Substitutions in a minibinder against a CUE domain-containing protein

The target is a CUE domain-containing protein from Rosoideae, possibly a single domain of it.

Target sequence: MDLQILASVLQESGCDIDATIKSLNELHITEKAKTTGKLPRDNHKPSAVDGTADWVELVIGEMMTATSVDDARARAAKVLQWFQKSIGASFEKENMVLKRAVFVLLQRQKEHEGRSRELKHLKELVAQQQEQLRALEVNNYGLNLHLKQALQCDSNIVPATSFNPDVF

Starting binder sequence: NKILLLIAAAVIGAQAKILADRMDRDMQDILDEYDDDDDDDDDDDELIREIIREILKPRQDFIESLLDAKDELLEKAKS

The predicted pose of the binder on its target:
């Protein structure tokens, strides 16, 4: 019931839960390759497996040296327990790193949004100040024109023929 | 001989399923921790999912390699 049912279920379900699975292989293989040999590596214990090929070879070796189906079943259960224990410890560490990374990146995104809002506000303020400056320049020109006309005193009769101070 | 190969394939497939179930659970636990930050901002959810996918990519590759090995062993068992 156990192994034959398990084999048929696995044969049928070949790609059920999947998209999230690829990350583990690279992380385990890459970290071991990156270790650069500083670690004193001894014989590999049942739960000290470095990558996919190592786990596959471990399982094949345990099954091919079994003396009966009952022995193979007992070995399979032990290998699965070792696998769960080894992966559990590794994933706990990686989950802590992942939570820290998500937290940091979310904080950076919130700071970026805040800076974007501030930039928009400052652009609006600059536009308002530029409009005010333009209005003051027009007024200043008009006051200078009035001053020039007043300084001409006496019968300056037709100031409208003088010039167009502005626009078009 | 053949039955031992079938048992090996089943074990490797069970390992892949254990990893997939654990990874889904871990992903959901992480998403739940940041769900309460309240902004209904879809951009934040997409960013979190992208980060999770990137960090979990080696786990996904490992499981796929296990599934490939399982299929190879099943094919050998059929002769």
């Amino acid at each position: 019931m156990d192994l034959q049912i398990l084999a048929s279920v696995l044969q049928e379900s070949g790609c059920d839960i999947d998209a999230t699975i690829k990350s583990l292989n690279e992380l385990h293989i890459t970290e071991k390759a990156k270790t650069t040999g500083k670690l004193p590596r001894d014989n590999h214990k049942p739960s000290a497996v470095d990558g996919t090929a190592d786990w596959v070879e471990l399982v094949i070796g345990e099954m091919m040296t079994a003396t009966s189906v009952d022995d193979a079943r007992a070995r399979a259960a032990k290998v699965l327990q070792w696998f769960q224990k080894s992966i559990g410890a590794s994933f706990e560490k990686e989950n802590m790193v992942l939570k820290r990374a998500v937290f940091v990146l979310l904080q950076r995104q919130k700071e970026h949004e805040g800076r974007s809002r501030e930039l928009k506000h400052l652009k609006e303020l600059v536009a308002q100040q530029q409009e005010q400056l333009r209005a003051l320049e027009v007024n200043n020109y008009g006051l200078n024109l009035h001053l020039k006309q007043a300084l001409q005193c006496d019968s300056n009769i037709v100031p409208a023929t003088s010039f167009n101070p502005d626009v078009f | 001989n053949k039955i031992l190969l079938l048992i090996a394939a089943a074990v490797i497939g069970a390992q892949a399923k254990i990893l997939a179930d654990r990874m889904d659970r871990d992903m959901q636990d992480i998403l739940d921790e940041y769900d309460d930050d309240d902004d209904d901002d879809d951009d934040d959810d997409e960013l979190i999912r992208e980060i999770i996918r990137e960090i979990l990519k080696p786990r996904q590759d490992f499981i796929e390699s296990l599934l490939d090995a399982k299929d190879e062993l099943l094919e050998k068992a059929k002769s």

All structures and effects on binding here are computational judgments of a modelled interface, not measurements.

What happens when the binder takes arginine 59 to leucine and glutamine 60 to valine? Arg59 lies against target Phe91, forms a salt bridge with Glu94 and hydrogen-bonds to Asn95. Gln60 has no lasting target contact.

Result: Predicted binding is far weaker, and no reliable complex emerges. Leucine cannot make arginine's polar bonds, a plausible cause, though the two substitutions are not separated.

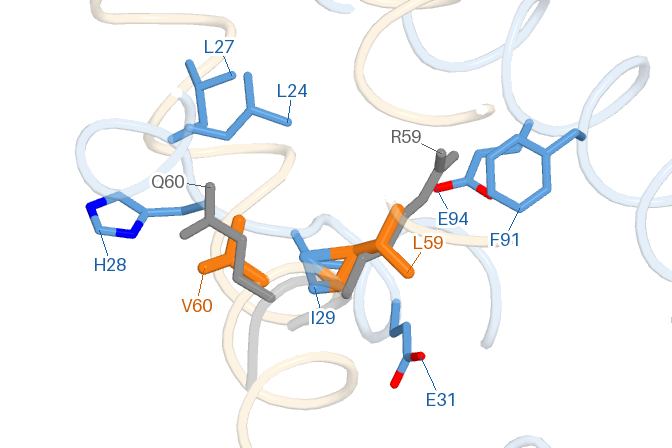
Arginine 59 to leucine and glutamine 60 to valine near target Phe91 and Glu94, with old side chains gray, new ones orange and target residues blue. Dashes in these pictures mark polar contacts in a single prediction; the discussion ignores those that don't recur across predictions.

How does the starting binder respond to isoleucine 18 to valine and glutamine 60 to histidine? Ile18 rests on target Gln84, while Gln60 has no partner.

Result: Predicted affinity falls. The shorter valine only grazes Gln84, and His60 finds no partner. The binder shifts, gaining contact with target Leu6 while its Ala14 leaves target Leu80 and its Phe62 leaves target Phe83. Looser packing may be responsible.

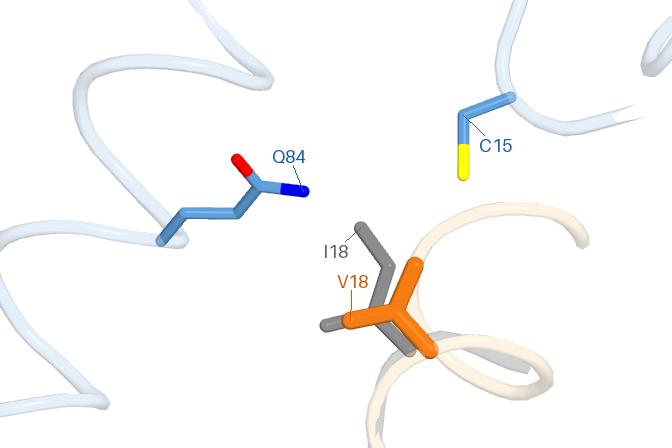
Isoleucine 18 to valine, with target Cys15 and Gln84.

What about isoleucine 51 to threonine with lysine 57 to arginine? Both sit in the binder's second helix, where Ile51 contacts target Leu105 and Lys57 has no stable partner.

Result: The pair is computed to be favorable and becomes the running best. The binder repositions, with Thr51 still on Leu105 and Arg57 unengaged. These contacts do not explain the gain.

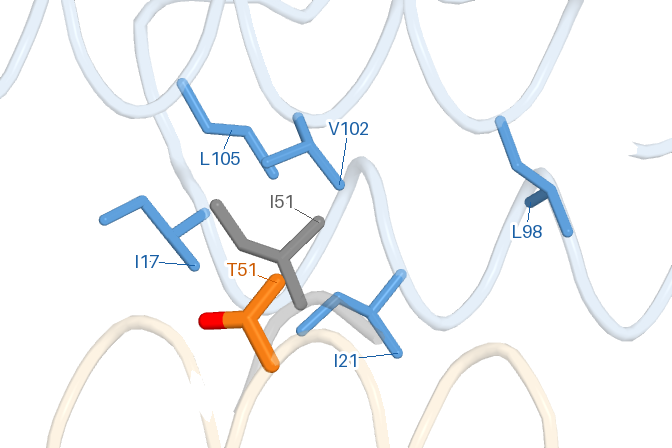
Isoleucine 51 to threonine, with target Leu98, Val102 and Leu105.

How does the running best fare with glutamate 33 to lysine, leucine 56 to alanine and proline 58 to tyrosine? Glu33 forms a salt bridge with target Lys99, Leu56 contacts target Leu98, and Pro58 has no regular partner.

Result: This candidate is expected to be a much weaker binder, with no dependable placement on the target. Charge repulsion from Lys99, lost nonpolar bulk at 56 or an altered helix shape without proline could each contribute.

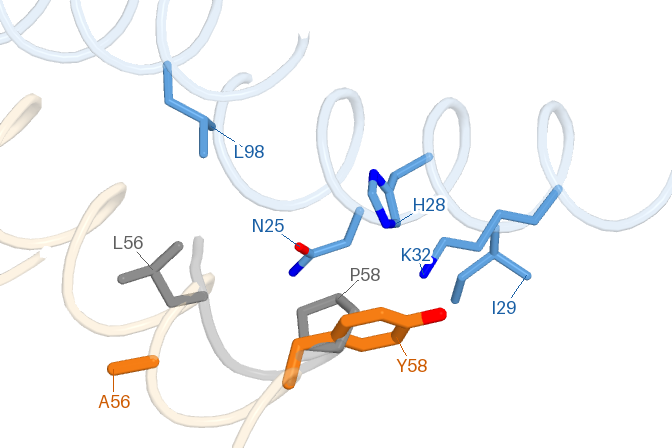
Proline 58 to tyrosine and leucine 56 to alanine, overlaid on the earlier complex near target Ile29 and Leu98.

What follows from the binder substitutions isoleucine 30 to tyrosine, arginine 59 to glutamine and leucine 73 to tyrosine? Ile30 lies on target Lys99, Arg59 engages Phe91, Glu94 and Asn95, and Leu73 meets Ile60.

Result: Predicted affinity falls sharply, and the complex is too uncertain to read. Glutamine lacks the charge for a salt bridge, but the bulky tyrosines might also crowd the interface.

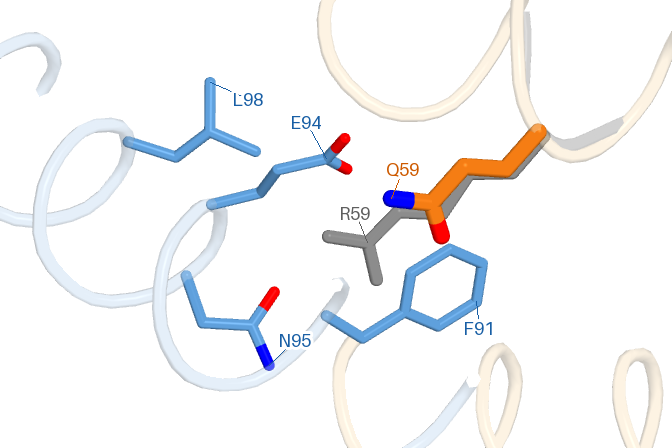
Arginine 59 to glutamine, overlaid on the earlier complex with target Phe91, Glu94 and Asn95.

What if the binder takes isoleucine 12 to leucine, aspartate 38 to glutamine and glutamate 50 to arginine? Only Ile12, in the first helix, consistently touches the target, at Val56 and Val59.

Result: Predicted binding is stronger, and all three are carried forward. Leu12 keeps both valines, while Gln38 and Arg50 remain unengaged. After a shift, binder Lys70 hydrogen-bonds to the backbone of target Leu24, and binder Leu74 rests on that residue. Leucine's preference for helices or the reduced negative charge may help.

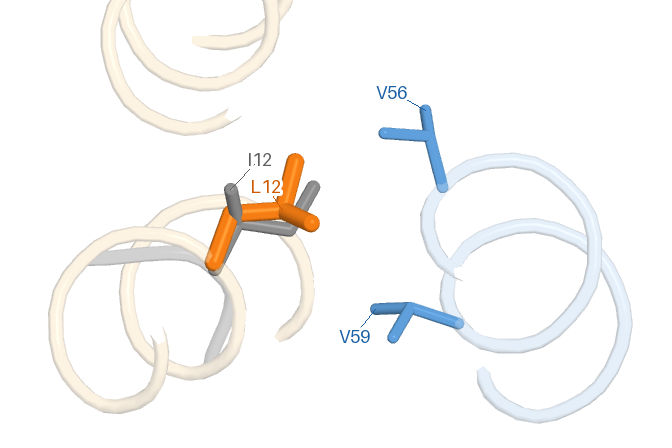
Isoleucine 12 to leucine, with target Val56 and Val59.

How do glutamine 15 to methionine, tyrosine 34 to phenylalanine and isoleucine 55 to asparagine affect the binder? Gln15 touches target Phe83. Tyr34 hydrogen-bonds to the backbone of target Lys99 and lies against Val102, Phe103 and Leu106. Ile55 meets target Leu98.

Result: Predicted affinity rises, making this the running best. Met15 reaches target Trp55, Val59, Leu80 and Phe83. Phe34 gives up the hydrogen bond but keeps its neighbors, and Asn55 stays on Leu98. A nonpolar side chain plausibly suits the greasy patch around position 15, though no substitution is isolated.

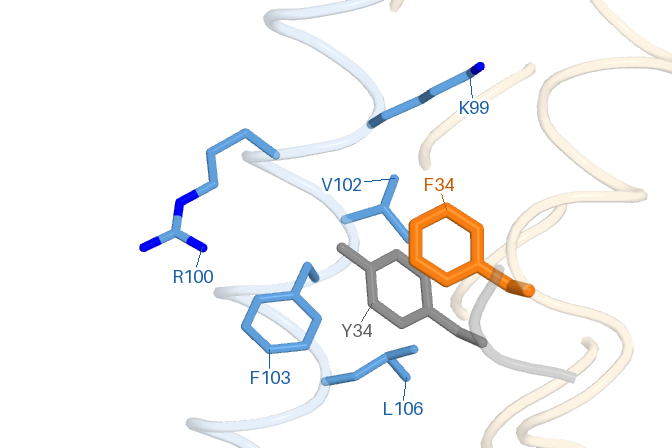
Tyrosine 34 to phenylalanine, with target Lys99, Val102, Phe103 and Leu106.

What do aspartate 43 to glycine and serine 65 to glutamate do? Binder Asp43 has no fixed partner, and Ser65 sits against target Thr52.

Result: Predicted binding is about the same, so the running best stands. Glu65 still meets Thr52 and Gly43 is unengaged, suggesting tolerant positions.

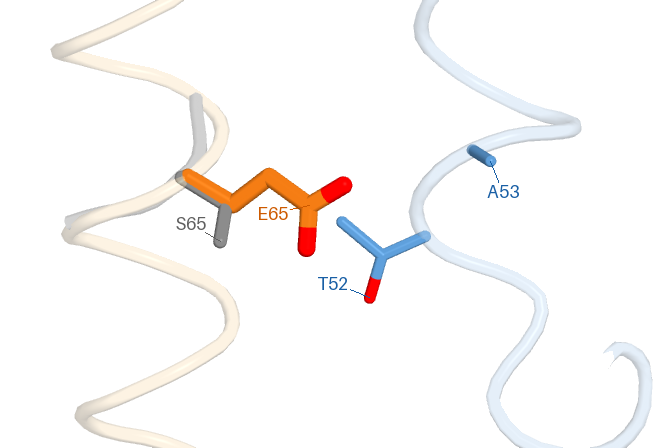
Serine 65 to glutamate, with target Thr52 and Ala53.

What comes of proline 58 to leucine with arginine 59 to valine? Binder Pro58 brushes target Lys45, and Arg59 holds Phe91, Glu94 and Asn95.

Result: The pair is computed to be strongly unfavorable. Val59 keeps only Phe91, and Leu58 has no partner. In the shifted complex, binder Asp26 also loses its hydrogen bond to target Asn95, and binder Glu33 its salt bridge to target Lys99. Arg59 probably anchors this polar network, although losing the proline may matter too.

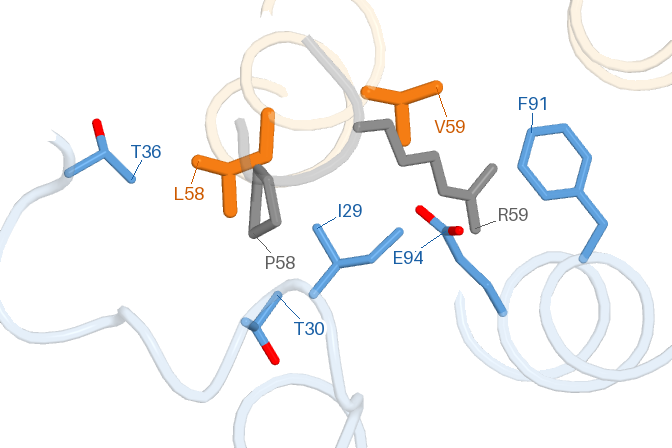
Arginine 59 to valine and proline 58 to leucine, with target Ile29, Phe91 and Glu94.

How does the binder fare with valine 11 to threonine, asparagine 55 to valine and leucine 66 to phenylalanine? Val11 contacts target Val59, Ala76 and Leu80, Asn55 contacts Leu98, and Leu66 skims Val56 and Phe83.

Result: Predicted affinity holds level, and nothing is adopted. Thr11 and Val55 keep the same partners. Phe66 reaches target Thr52, Trp55 and Phe83, but binder Phe62 loses Phe83, so the rings may simply trade contacts.

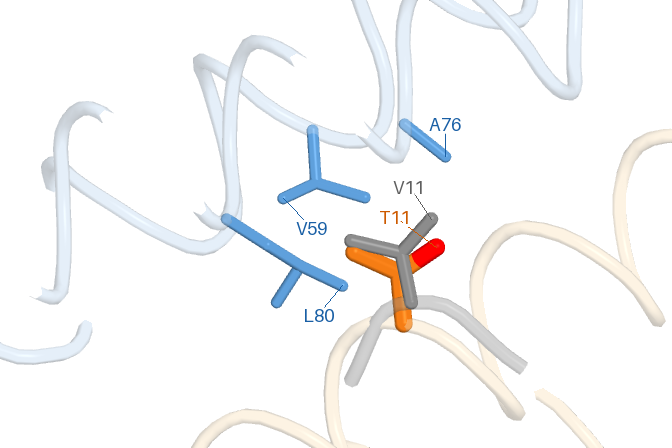
Valine 11 to threonine, with target Val59, Ala76 and Leu80.

What if valine 11 to threonine comes instead with glycine 13 to glutamate and glutamate 54 to arginine? Of these binder residues, only Val11 engages the target, at Val59, Ala76 and Leu80.

Result: The candidate is expected to be a comparable binder and is set aside. Threonine, shaped much like valine, retains those partners, and the others gain none.

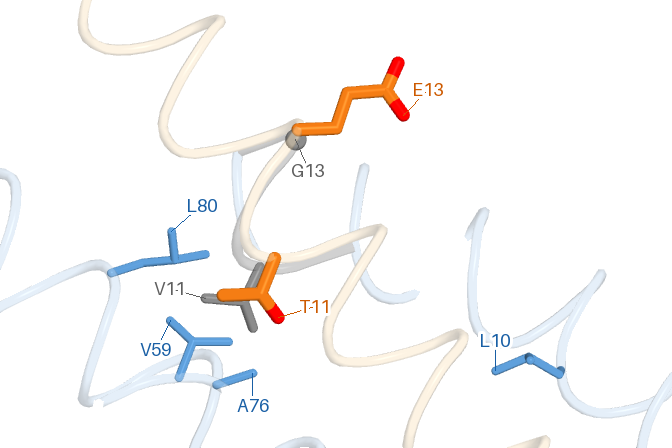
Valine 11 to threonine and glycine 13 to glutamate, with target Leu10, Val59, Ala76 and Leu80.

What is the effect of isoleucine 63 to tyrosine and lysine 70 to glutamate? Binder Ile63 has no persistent contact, and Lys70 just reaches target Ser13.

Result: Predicted binding is essentially unchanged, and the running best stays. Neither new residue engages the target, which probably explains why even a charge reversal passes.

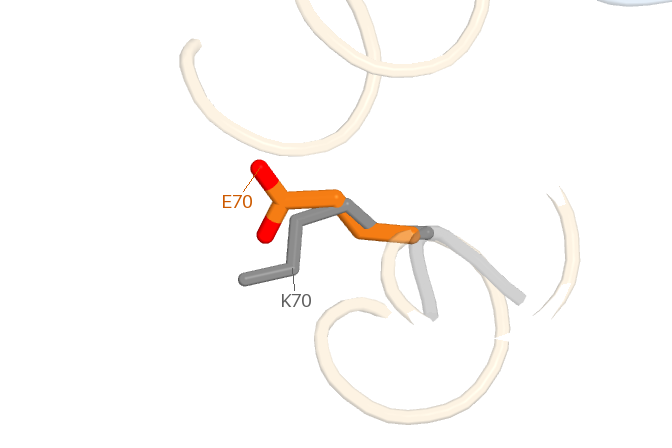
Lysine 70 to glutamate, with no target residue near enough to draw.

What about isoleucine 18 to methionine, glutamate 54 to arginine and glutamine 60 to valine? Binder Ile18 now rests on target Phe83, and the others lack partners.

Result: The set is computed to be neutral and is not kept. Met18 spans target Leu80, Phe83 and Gln84, while binder Met15 loses Leu80, perhaps an even exchange. Since Val60 is tolerated here, losing Arg59 is the likelier cause of the first candidate's decline.

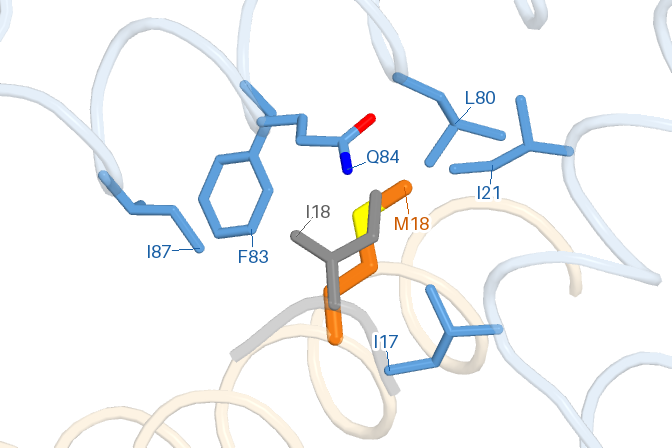
Isoleucine 18 to methionine, with target Leu80, Phe83 and Gln84.

How do isoleucine 7 to leucine, aspartate 44 to serine and phenylalanine 62 to tyrosine affect the binder? Ile7 touches target Ala72, Asp44 lies on Leu106 near the like-charged Glu113, and Phe62 meets Thr52, Trp55 and Phe83.

Result: Predicted affinity hardly moves, leaving the running best in place. Leu7 switches to target Met63, and Ser44 removes the charge conflict but only grazes Leu106 and Gln109. Tyr62 hydrogen-bonds to Trp55 yet leaves Phe83. Gains and losses may cancel.

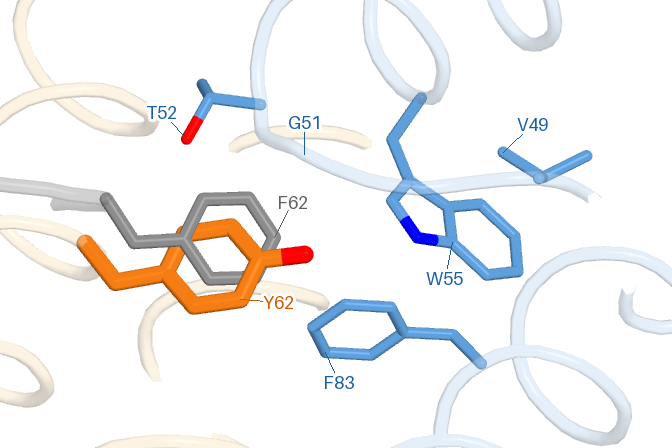
Phenylalanine 62 to tyrosine, with target Thr52, Trp55 and Phe83.

What happens with leucine 4 to isoleucine, lysine 17 to arginine and aspartate 24 to threonine? Binder Leu4 skims the target around Met63 and Met64, and the others lack regular contacts.

Result: Predicted binding is similar, so these are dropped. Ile4 settles on both methionines, Arg17 meets target Asp16, and Thr24 brushes target Ser23, but binder Met15 loses target Leu80. Peripheral contacts seem to add little.

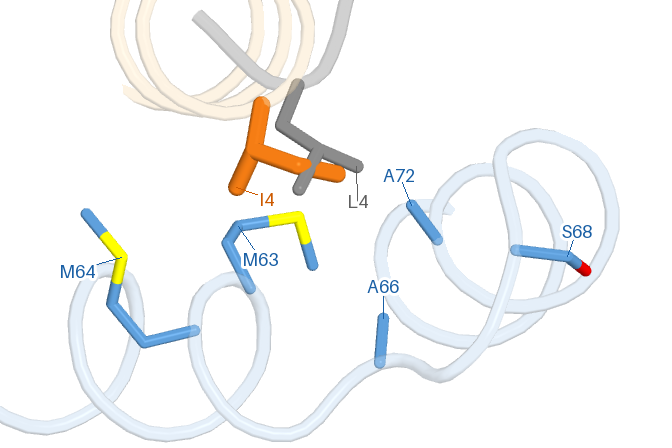
Leucine 4 to isoleucine, with target Met63, Met64 and Ala72.

What do phenylalanine 34 to tyrosine, phenylalanine 62 to methionine and lysine 70 to arginine do to the binder? Phe34 contacts target Lys99, Val102, Phe103 and Leu106, Phe62 contacts Thr52, Trp55 and Phe83, and Lys70 grazes Ser13.

Result: The expected binding strength matches the running best, which stays. Tyr34 adds hydrogen bonds to the backbone of Lys99 and Phe103, Met62 loses Trp55, and Arg70 is unengaged. Either ring appears to suit position 34.

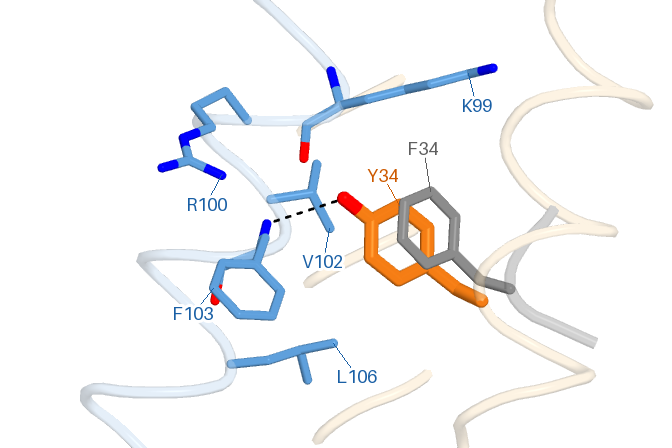
Phenylalanine 34 to tyrosine, with target Lys99, Val102, Phe103 and Leu106.

How does the binder respond to methionine 15 to leucine, aspartate 24 to threonine and leucine 67 to alanine? Only Met15 steadily contacts the target, at Trp55, Val59, Leu80 and Phe83.

Result: Predicted affinity stays about level, and the set is not adopted. Leu15 keeps only Leu80 and Phe83, and binder Val11 and Ala14 lose Leu80. Nonpolar character at 15 may matter more than reach.

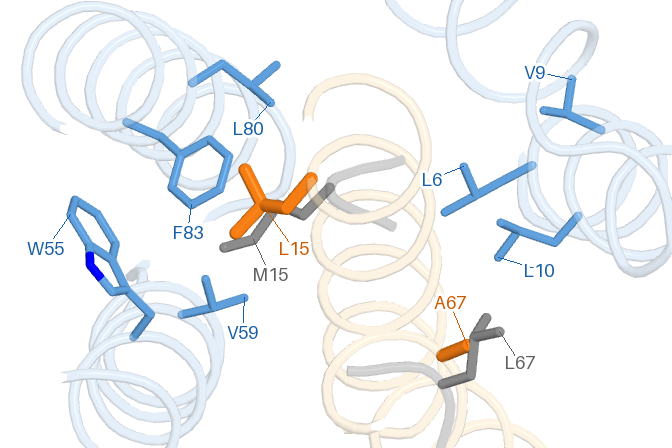
Methionine 15 to leucine and leucine 67 to alanine, with target Trp55, Val59, Leu80 and Phe83.

What follows from isoleucine 7 to leucine, asparagine 55 to aspartate and alanine 69 to proline? These binder residues touch target Ala72, Leu98 and Val56, respectively.

Result: The combination is computed to be neutral and is not kept. Leu7 lightly touches target Met63 and Ala72, while Asp55 and Pro69 keep the same partners. Proline usually disrupts helices, and the contacts do not explain its tolerance here.

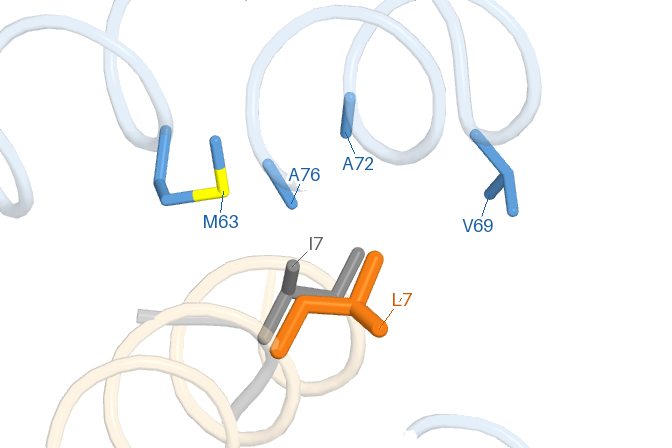
Isoleucine 7 to leucine, with target Met63 and Ala72.

The best design overall is the seventh candidate, carrying Leu12, Met15, Phe34, Gln38, Arg50, Thr51, Asn55 and Arg57. Its modelled interface is confident, and its predicted binding is far stronger than the starting binder's.

Final binder sequence: NKILLLIAAAVLGAMAKILADRMDRDMQDILDEFDDDQDDDDDDDELIRRTIRENLRPRQDFIESLLDAKDELLEKAKS

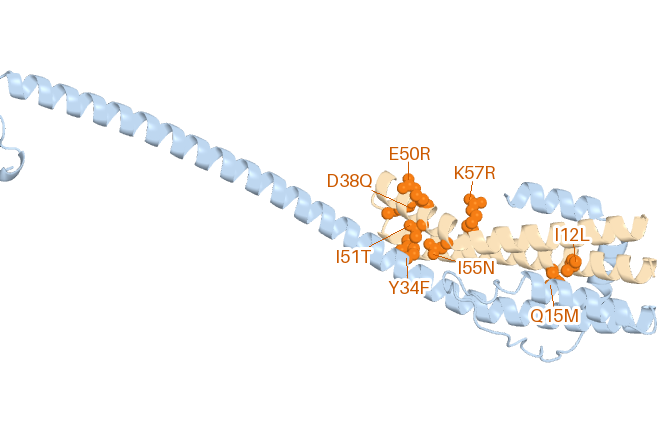
The final complex, with the target pale blue, the binder pale orange and side chains that differ from the start as orange spheres.

Against this target, the predictions favor two helices covering nonpolar patches on either side of a polar cluster. Binder positions 11, 12, 15, 18, 19 and 62 cover the patch around target Trp55, Val59, Leu80 and Phe83. They suit mainly nonpolar side chains: leucine at 12, methionine or leucine at 15, and isoleucine or methionine rather than valine at 18, with threonine tolerated at 11. An aromatic ring at binder position 34, supported by Ile48 and Thr51, covers the patch around target Val102 and Leu106.

Between the patches, the predictions favor binder Arg59 against target Phe91, Glu94 and Asn95, binder Asp26 beside Asn95, and binder Glu33 opposite target Lys99. Every candidate replacing Arg59, Pro58 or Glu33 has far weaker predicted binding, although always alongside other substitutions, so those replacements are the ones to avoid. Binder positions 24, 54, 55 and 70 appear permissive, and extra contacts at the edges bring no computed advantage.